Biochemist: The target is the HTH lysR-type domain-containing protein from Paracoccus yeei: MNFRKTGTMDTRQLKTLLAIIESGSFSRAAEAVHLTVSAVSQQIQALEQEVGAPLFDRTSRPPRLTAAGQQMVELADQMVRAAENAIDAISGRKLIGSRICSASA

The starting minibinder is: SEEVRRAAASALLNAFYRMVQQARNAGALSRRTRRRIARFIARFFERVLEENFPPLAEERLRQFYRMVRSA

Backbone model:
């Protein structure tokens, strides 16, 4: 496993949201993150409850992001990247182009 | 590598600050939704810090929580 689990339910929820956007469907996202479609739907529903608004407009085919969904996708990418970069730095993993690992050796 | 841990934690706090400001400035969303997103961001970074890093300087952490409450 290249990464430890980042450890939070929120991180999994955000990665699931990003997987839906990258694959274009809840079903393909479920395969990519190794969950059932029901579990994927539950994780998105939990995010929608946290935000207090739907993230997807399910009346369209295919489902489209709402304004809140677009904001969450942009934030999710940044949040996951920031967390993973920081965790990788303290775990001693080499970052491409980073001076930290060569200075600390 | 306490310096590396401290630098990584500071980067997370800086990222948090930027993302909370981004959420507060999302004019297409209601004030309530913007506040809930900022709270979600705060909970996310708080958990990452608690699970992976030693305690941070209390002043920066207090400033972090004040921003969340005022969102």
């Amino acid at each position: 496993m290249n990464f430890r689990k980042t450890g939070t339910m929120d991180t999994r929820q955000l990665k699931t949201l990003l997987a839906i956007i990258e694959s274009g469907s809840f079903s393909r996202a479920a395969e990519a993150v190794h969950l059932t479609v029901s579990a994927v739907s539950q994780q998105i529903q939990a995010l929608e409850q946290e935000v207090g608004a739907p993230l997807f407009d399910r009346t369209s085919r295919p489902p489209r992001l709402t304004a809140a969904g677009q904001q969450m996708v942009e934030l999710a990418d940044q949040m996951v990247r920031a967390a993973e970069n920081a965790i990788d730095a303290i775990s001693g993993r080499k970052l491409i182009g980073s001076r930290i690992c060569s200075a600390s050796a | 590598s306490e310096e590396v841990r401290r630098a990584a934690a500071s980067a997370l706090l800086n990222a948090f600050y930027r993302m909370v400001q981004q959420a507060r400035n999302a004019g297409a969303l209601s004030r309530r939704t913007r506040r809930r997103i900022a709270r979600f961001i705060a909970r996310f970074f708080e958990r990452v810090l608690e699970e992976n890093f030693p305690p941070l300087a209390e002043e920066r952490l207090r400033q972090f929580y004040r921003m969340v409450r005022s969102a």

Structural biologist: All the structures and binding effects here are computed predictions, not measurements.

Biochemist: Is Phe40→Ile/Pro55→Glu in the binder predicted to favour or disfavour binding?

Structural biologist: It is predicted to favour binding, and both mutations carry forward. In the binder's second helix, Phe40 reaches target Asp10, Leu14, Leu47, Glu50, Met72 and Met79, whereas the smaller Ile rests against Glu50 and Val51. Position 55, in the third helix, makes no lasting contact either way. These contacts don't explain the gain, and neither mutation can be credited alone.

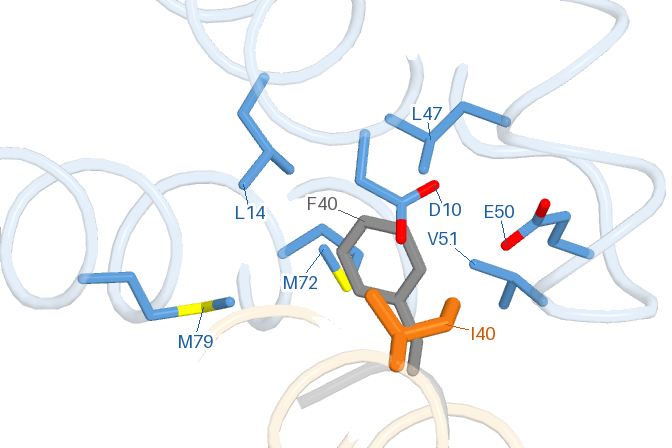
Phe40→Ile, with the old side chain gray, the new one orange, and target residues including Leu14, Glu50, Val51 and Met79 blue. Only one of the repeated predictions is pictured each time, with dashes for its possible hydrogen bonds; the discussion ignores those that don't recur across predictions.

Biochemist: What is the net effect of Ala8→Phe/Gln22→Asn/Thr33→Trp?

Structural biologist: A large predicted loss. In the first helix, position 8 trades target Ala86 for Ile90, while the shorter Asn22 loses Gln's contact with target Leu75 and hydrogen bond to Gln78. Trp33 lies against target Val51 and Ala68, where Thr only grazes Val51 and Ala53. The lost bond or the added bulk could be responsible.

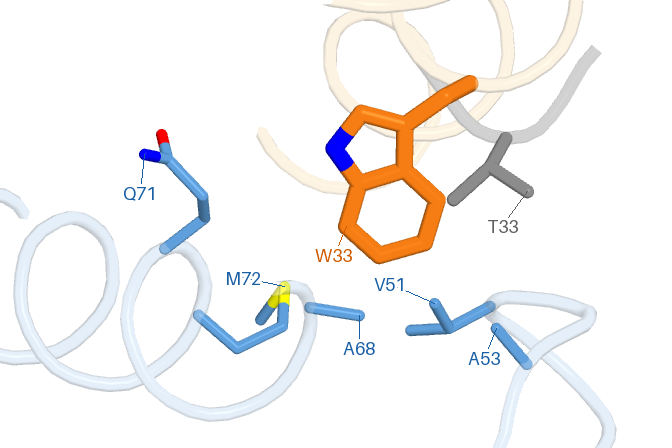
Thr33→Trp beside target Val51, Ala53 and Ala68.

Biochemist: Would Leu29→Phe/Arg47→Met be expected to raise or lower binding?

Structural biologist: It is predicted to lower it. Leu29, in the loop after the first helix, nestles against target Ala67, Ala68 and Gln71; Phe loses Ala67. Position 47 moves from target Gly7 to Asp10 and Thr11, and binder Arg36 loses its hydrogen bond to the backbone of target Glu50. A rigid ring may suit the loop poorly, though it isn't tested alone.

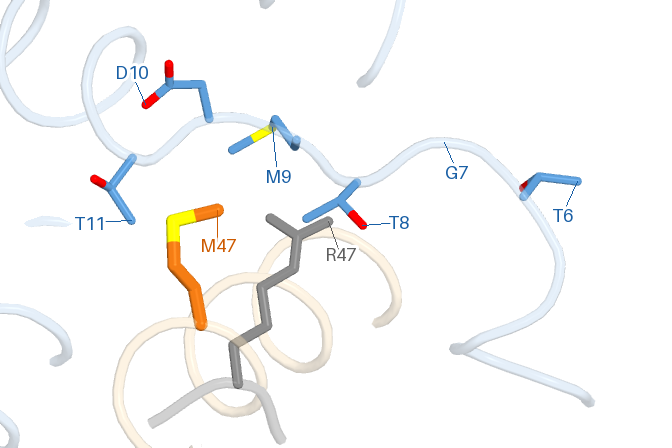
Arg47→Met near target Gly7, Asp10 and Thr11.

Biochemist: Would Ala28→Tyr make the binder better?

Structural biologist: Probably not; the prediction looks unchanged. Ala28, in the same loop, only brushes target Ala67. Tyr leans on it and hydrogen-bonds to target Gln71, as does binder Gln22 through a backbone bond, but binder Ala26 loses Gln71. The changes may cancel.

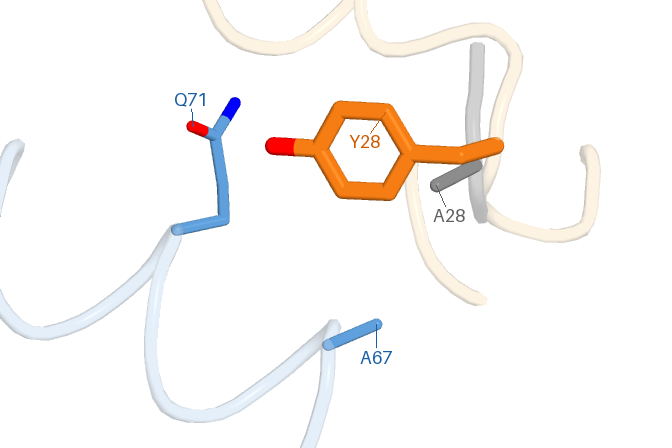
Ala28→Tyr beside target Ala67 and Gln71.

Biochemist: How does Arg5→Ser/Arg36→Tyr/Glu51→Arg affect predicted binding?

Structural biologist: The prediction strongly disfavours it. Beforehand, binder Arg5 rests on target Ile90, Arg36 meets target Val51 and hydrogen-bonds to the Glu50 backbone, and binder Glu51 has no stable partner. The mutant can't be placed reliably on the target, so its contacts offer no explanation.

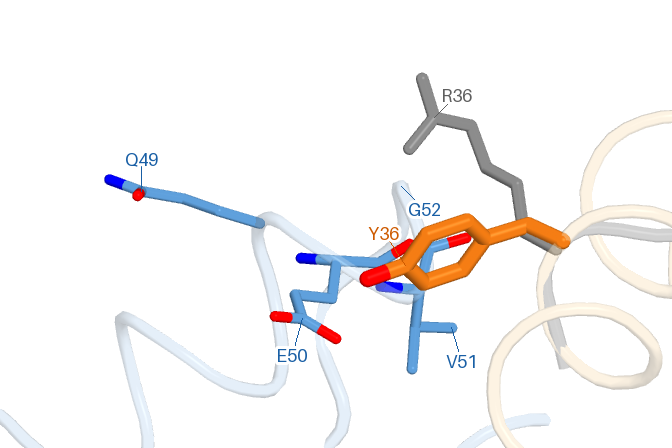
Arg36→Tyr, superimposed on the earlier design's pose, near target Gln49, Glu50 and Val51.

Biochemist: What is the net effect of Arg36→Asn alone?

Structural biologist: Essentially none is predicted. Asn keeps the contact with target Val51 and hydrogen-bonds to its backbone instead of Glu50's. That suggests this second-helix position can do without a positive charge, at least while a backbone bond remains.

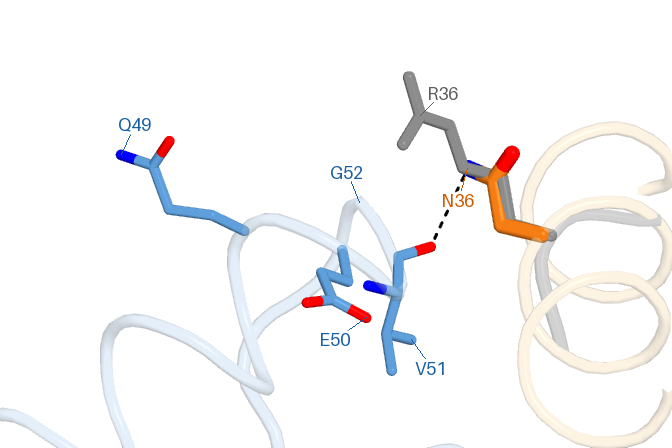
Arg36→Asn beside target Glu50 and Val51.

Biochemist: Relative to the best design so far, would Met19→Leu be expected to raise or lower binding?

Structural biologist: It is expected to raise it, and Leu19 carries forward. Both side chains reach from the first helix to target Leu75, Gln78 and Met79, so the contacts don't explain the difference. Leu is less flexible and favours helices, which might help it settle on this largely hydrophobic patch.

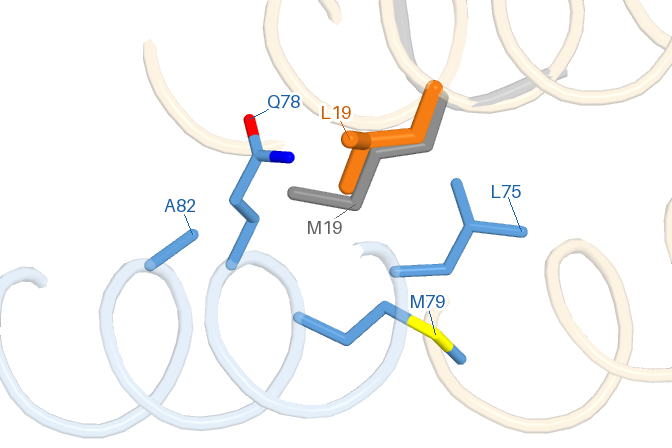
Met19→Leu facing target Leu75, Gln78 and Met79.

Biochemist: Would Thr33→Ile improve the binder?

Structural biologist: Probably not; the prediction hardly moves. Early in the second helix, Thr skims target Val51 and Ala53, while Ile sits more firmly against Ala53. That small hydrophobic contact seems to add little.

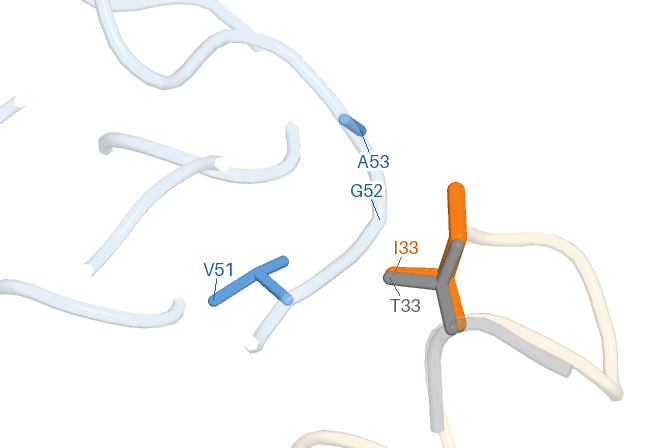
Thr33→Ile near target Val51 and Ala53.

Biochemist: Is Thr33→Ile/Arg47→Gly expected to favour or disfavour binding?

Structural biologist: Neither, by the prediction. Ile33 again meets target Ala53. Arg47 only brushes target Thr6, Gly7 and Thr8, and Gly comes just as loosely near Arg4 and Gly7. The arginine side chain apparently contributes little here.

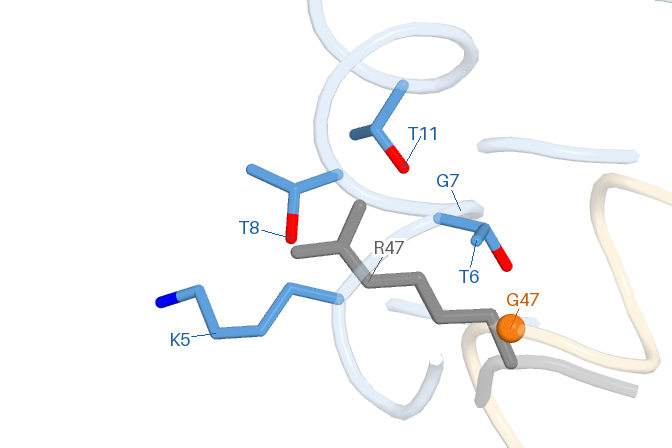
Arg47→Gly near target Thr6, Gly7 and Thr8.

Biochemist: What is the net effect of Leu29→Lys/Arg36→Lys/Glu50→Lys?

Structural biologist: A large loss in predicted binding. Lys29 keeps target Ala67 but loses Ala68 and Gln71. Lys36 keeps target Val51 but loses the backbone hydrogen bonds to Gln49 and Glu50. The binder's own position 50 has no lasting contact either way, and binder Gln22, Ala26 and Phe44 each lose a partner. Charge at the hydrophobic loop contact and the missing bonds are both plausible causes.

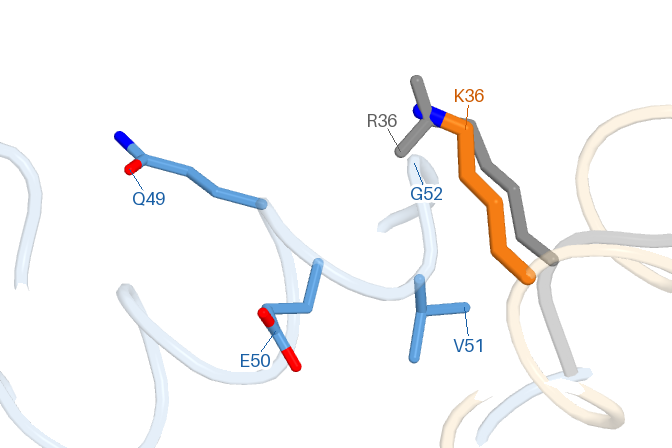
Arg36→Lys beside target Gln49, Glu50 and Val51.

Biochemist: Would Thr33→Ile/Ile37→Met/Phe44→Thr be predicted to raise or lower binding?

Structural biologist: It is expected to raise it, and all three second-helix mutations carry forward. Ile33 meets target Ala53. Met37 keeps Ile's partners, target Val51 and Met72, and extends to Ala68, Gln71 and Leu75. Thr44 retains target Met79 but gives up Phe's Leu14 and Ala83. Binder Phe16 takes over target Met79 and Ala82 from Phe45. Since Ile33 alone looks neutral, the flexible Met's reach or the reduced bulk at 44 may matter more, but I can't separate them.

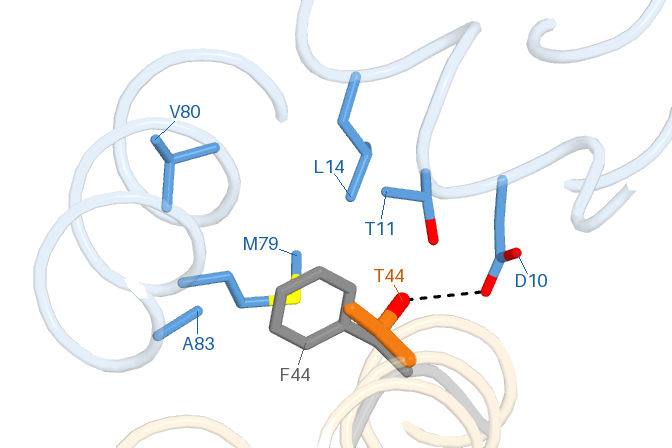
Phe44→Thr near target Leu14, Met79 and Ala83.

Biochemist: Would Phe53→Met make the binder better?

Structural biologist: Probably not; the prediction is about the same. In the loop after the second helix, Phe covers target Ala86 and Ile90. Met keeps Ile90, while binder Ala8 picks up Ala86, so a ring seems optional.

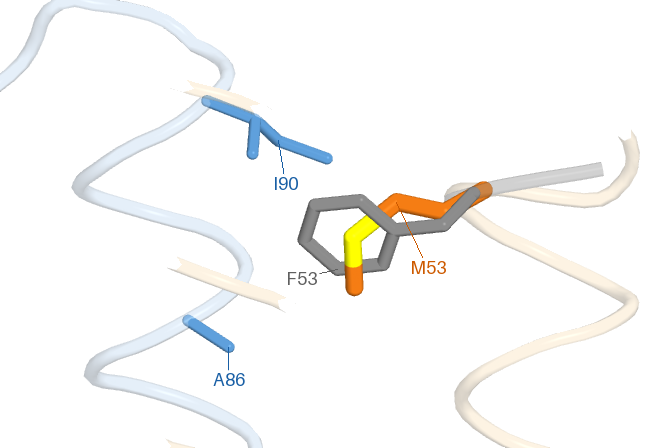
Phe53→Met beside target Ala86 and Ile90.

Biochemist: Does Arg47→Gln/Glu51→Thr/Asn52→Val favour or disfavour binding in the predictions?

Structural biologist: It is predicted to do neither. Gln47 stays against target Thr8 and hydrogen-bonds to it, replacing Arg's bond to the Thr6 backbone. Thr51 grazes target Thr6, where Glu has no regular partner, and Val52 meets target Ile87 as Asn does. This end of the second helix appears tolerant.

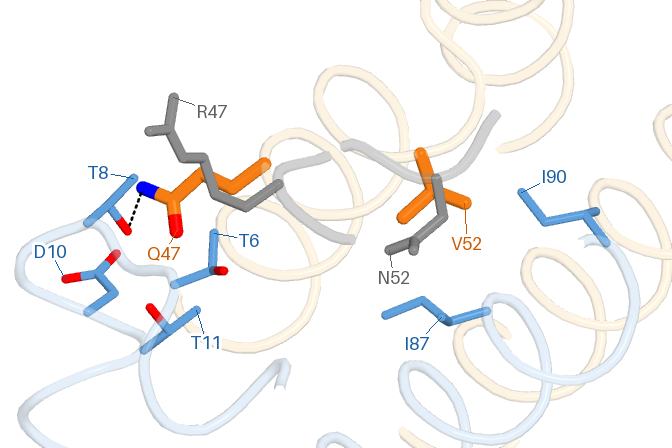
Arg47→Gln/Asn52→Val near target Thr6, Thr8 and Ile87.

Biochemist: What is the net effect of Leu19→Phe/Asn52→Phe?

Structural biologist: No net effect is expected. Phe19 keeps target Gln78 and Met79 but trades Leu75 for Ala82, which binder Phe16 loses. Phe52, like Asn, touches target Ile87. The rings seem to redistribute contact more than add it.

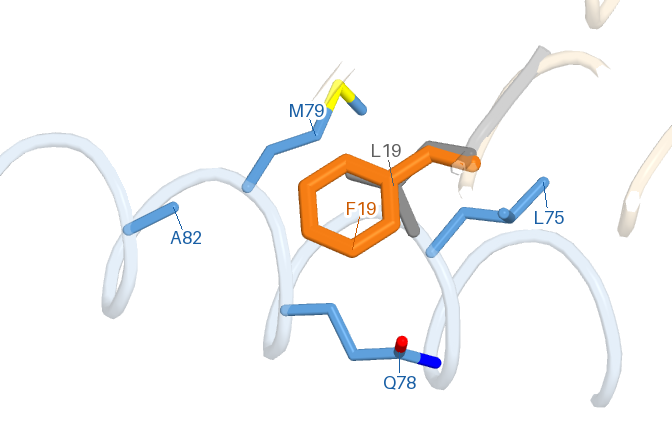
Leu19→Phe facing target Leu75, Gln78, Met79 and Ala82.

Biochemist: Would Leu12→Val/Phe16→Gly/Met37→Phe be expected to raise or lower binding?

Structural biologist: It is predicted to lower it sharply. Leu12 covers target Ala82 and Ala86, whereas Val scarcely reaches Ala86. Gly16 loses Phe's hold on target Met79 and Ala82, and could destabilise the first helix. Phe37 keeps Met's partners, so I suspect the shortened side chains, although a poorly fitting ring remains possible.

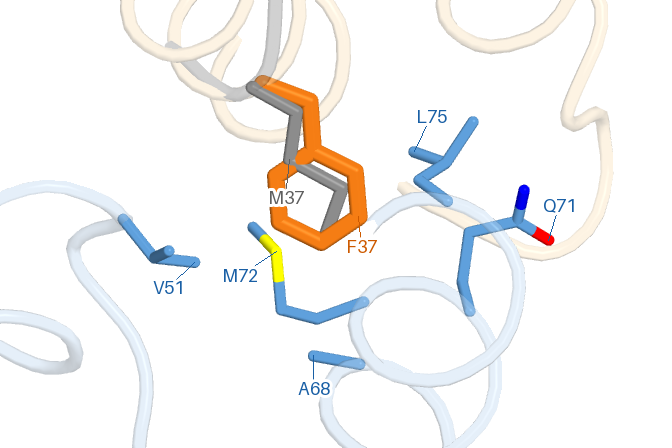
Met37→Phe among target Val51, Ala68, Gln71, Met72 and Leu75.

Biochemist: Would Phe16→Tyr/Arg43→Ile/Glu51→Ala make the binder better?

Structural biologist: Probably not; predicted binding looks unchanged. Tyr16 keeps target Met79 and Ala82 and adds a hydrogen bond to the Met79 backbone. Ile43 exchanges Arg's salt bridges with target Asp10 and Glu50 for contact with Met9. Binder position 51 stays unengaged. Either the salt bridges matter little or the new contacts offset their loss.

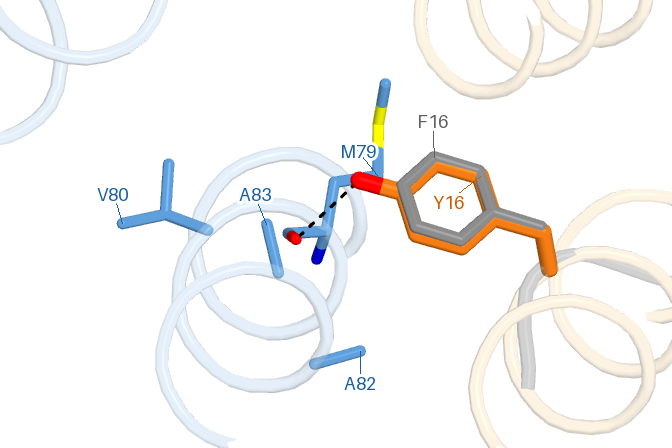
Phe16→Tyr beside target Met79 and Ala82.

Biochemist: Which design is best overall?

Structural biologist: The one carrying Met19→Leu/Thr33→Ile/Ile37→Met/Phe40→Ile/Phe44→Thr/Pro55→Glu. It is predicted to bind far better than the start, with a confidently modelled interface.

Its sequence is: SEEVRRAAASALLNAFYRLVQQARNAGALSRRIRRRMARIIARTFERVLEENFPELAEERLRQFYRMVRSA

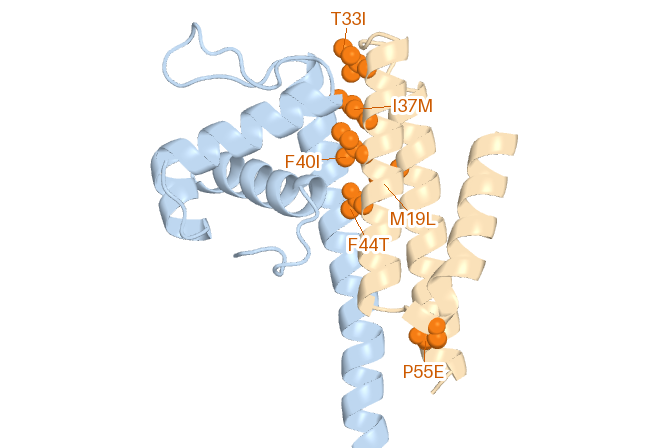
The final complex, with the target pale blue, the binder pale orange and side chains that differ from the start as orange spheres.

Biochemist: So what does this target want from a binder?

Structural biologist: The predictions favour hydrophobic side chains along the target's helical face from Ala67 to Ile90, and around its Val51. From the binder's first helix, Leu12, an aromatic residue at 16 and Leu19 cover the stretch from target Leu75 to Ala86, with Leu preferred over Met at 19. Binder Gln22 hydrogen-bonds to target Gln78, and Leu29 fits against target Ala67, Ala68 and Gln71.

In the second helix, they favour Met37, Ile40 and Thr44, although each arrives with other mutations, while binder Ile41 rests on target Leu75 and Met79. Position 36 appears to suit Arg or Asn, which can hydrogen-bond to the target backbone near Glu50. Binder positions 28, 47, 52 and 53 tolerate several alternatives without an expected gain.

The combined mutants with predicted losses suggest caution about shrinking 12 and 16, shortening Gln22, putting large rings at 8 and 33, replacing Leu29 with Phe or Lys, or placing Lys or Tyr at 36. None of those is isolated as the cause. More contact alone does not reliably improve predicted binding.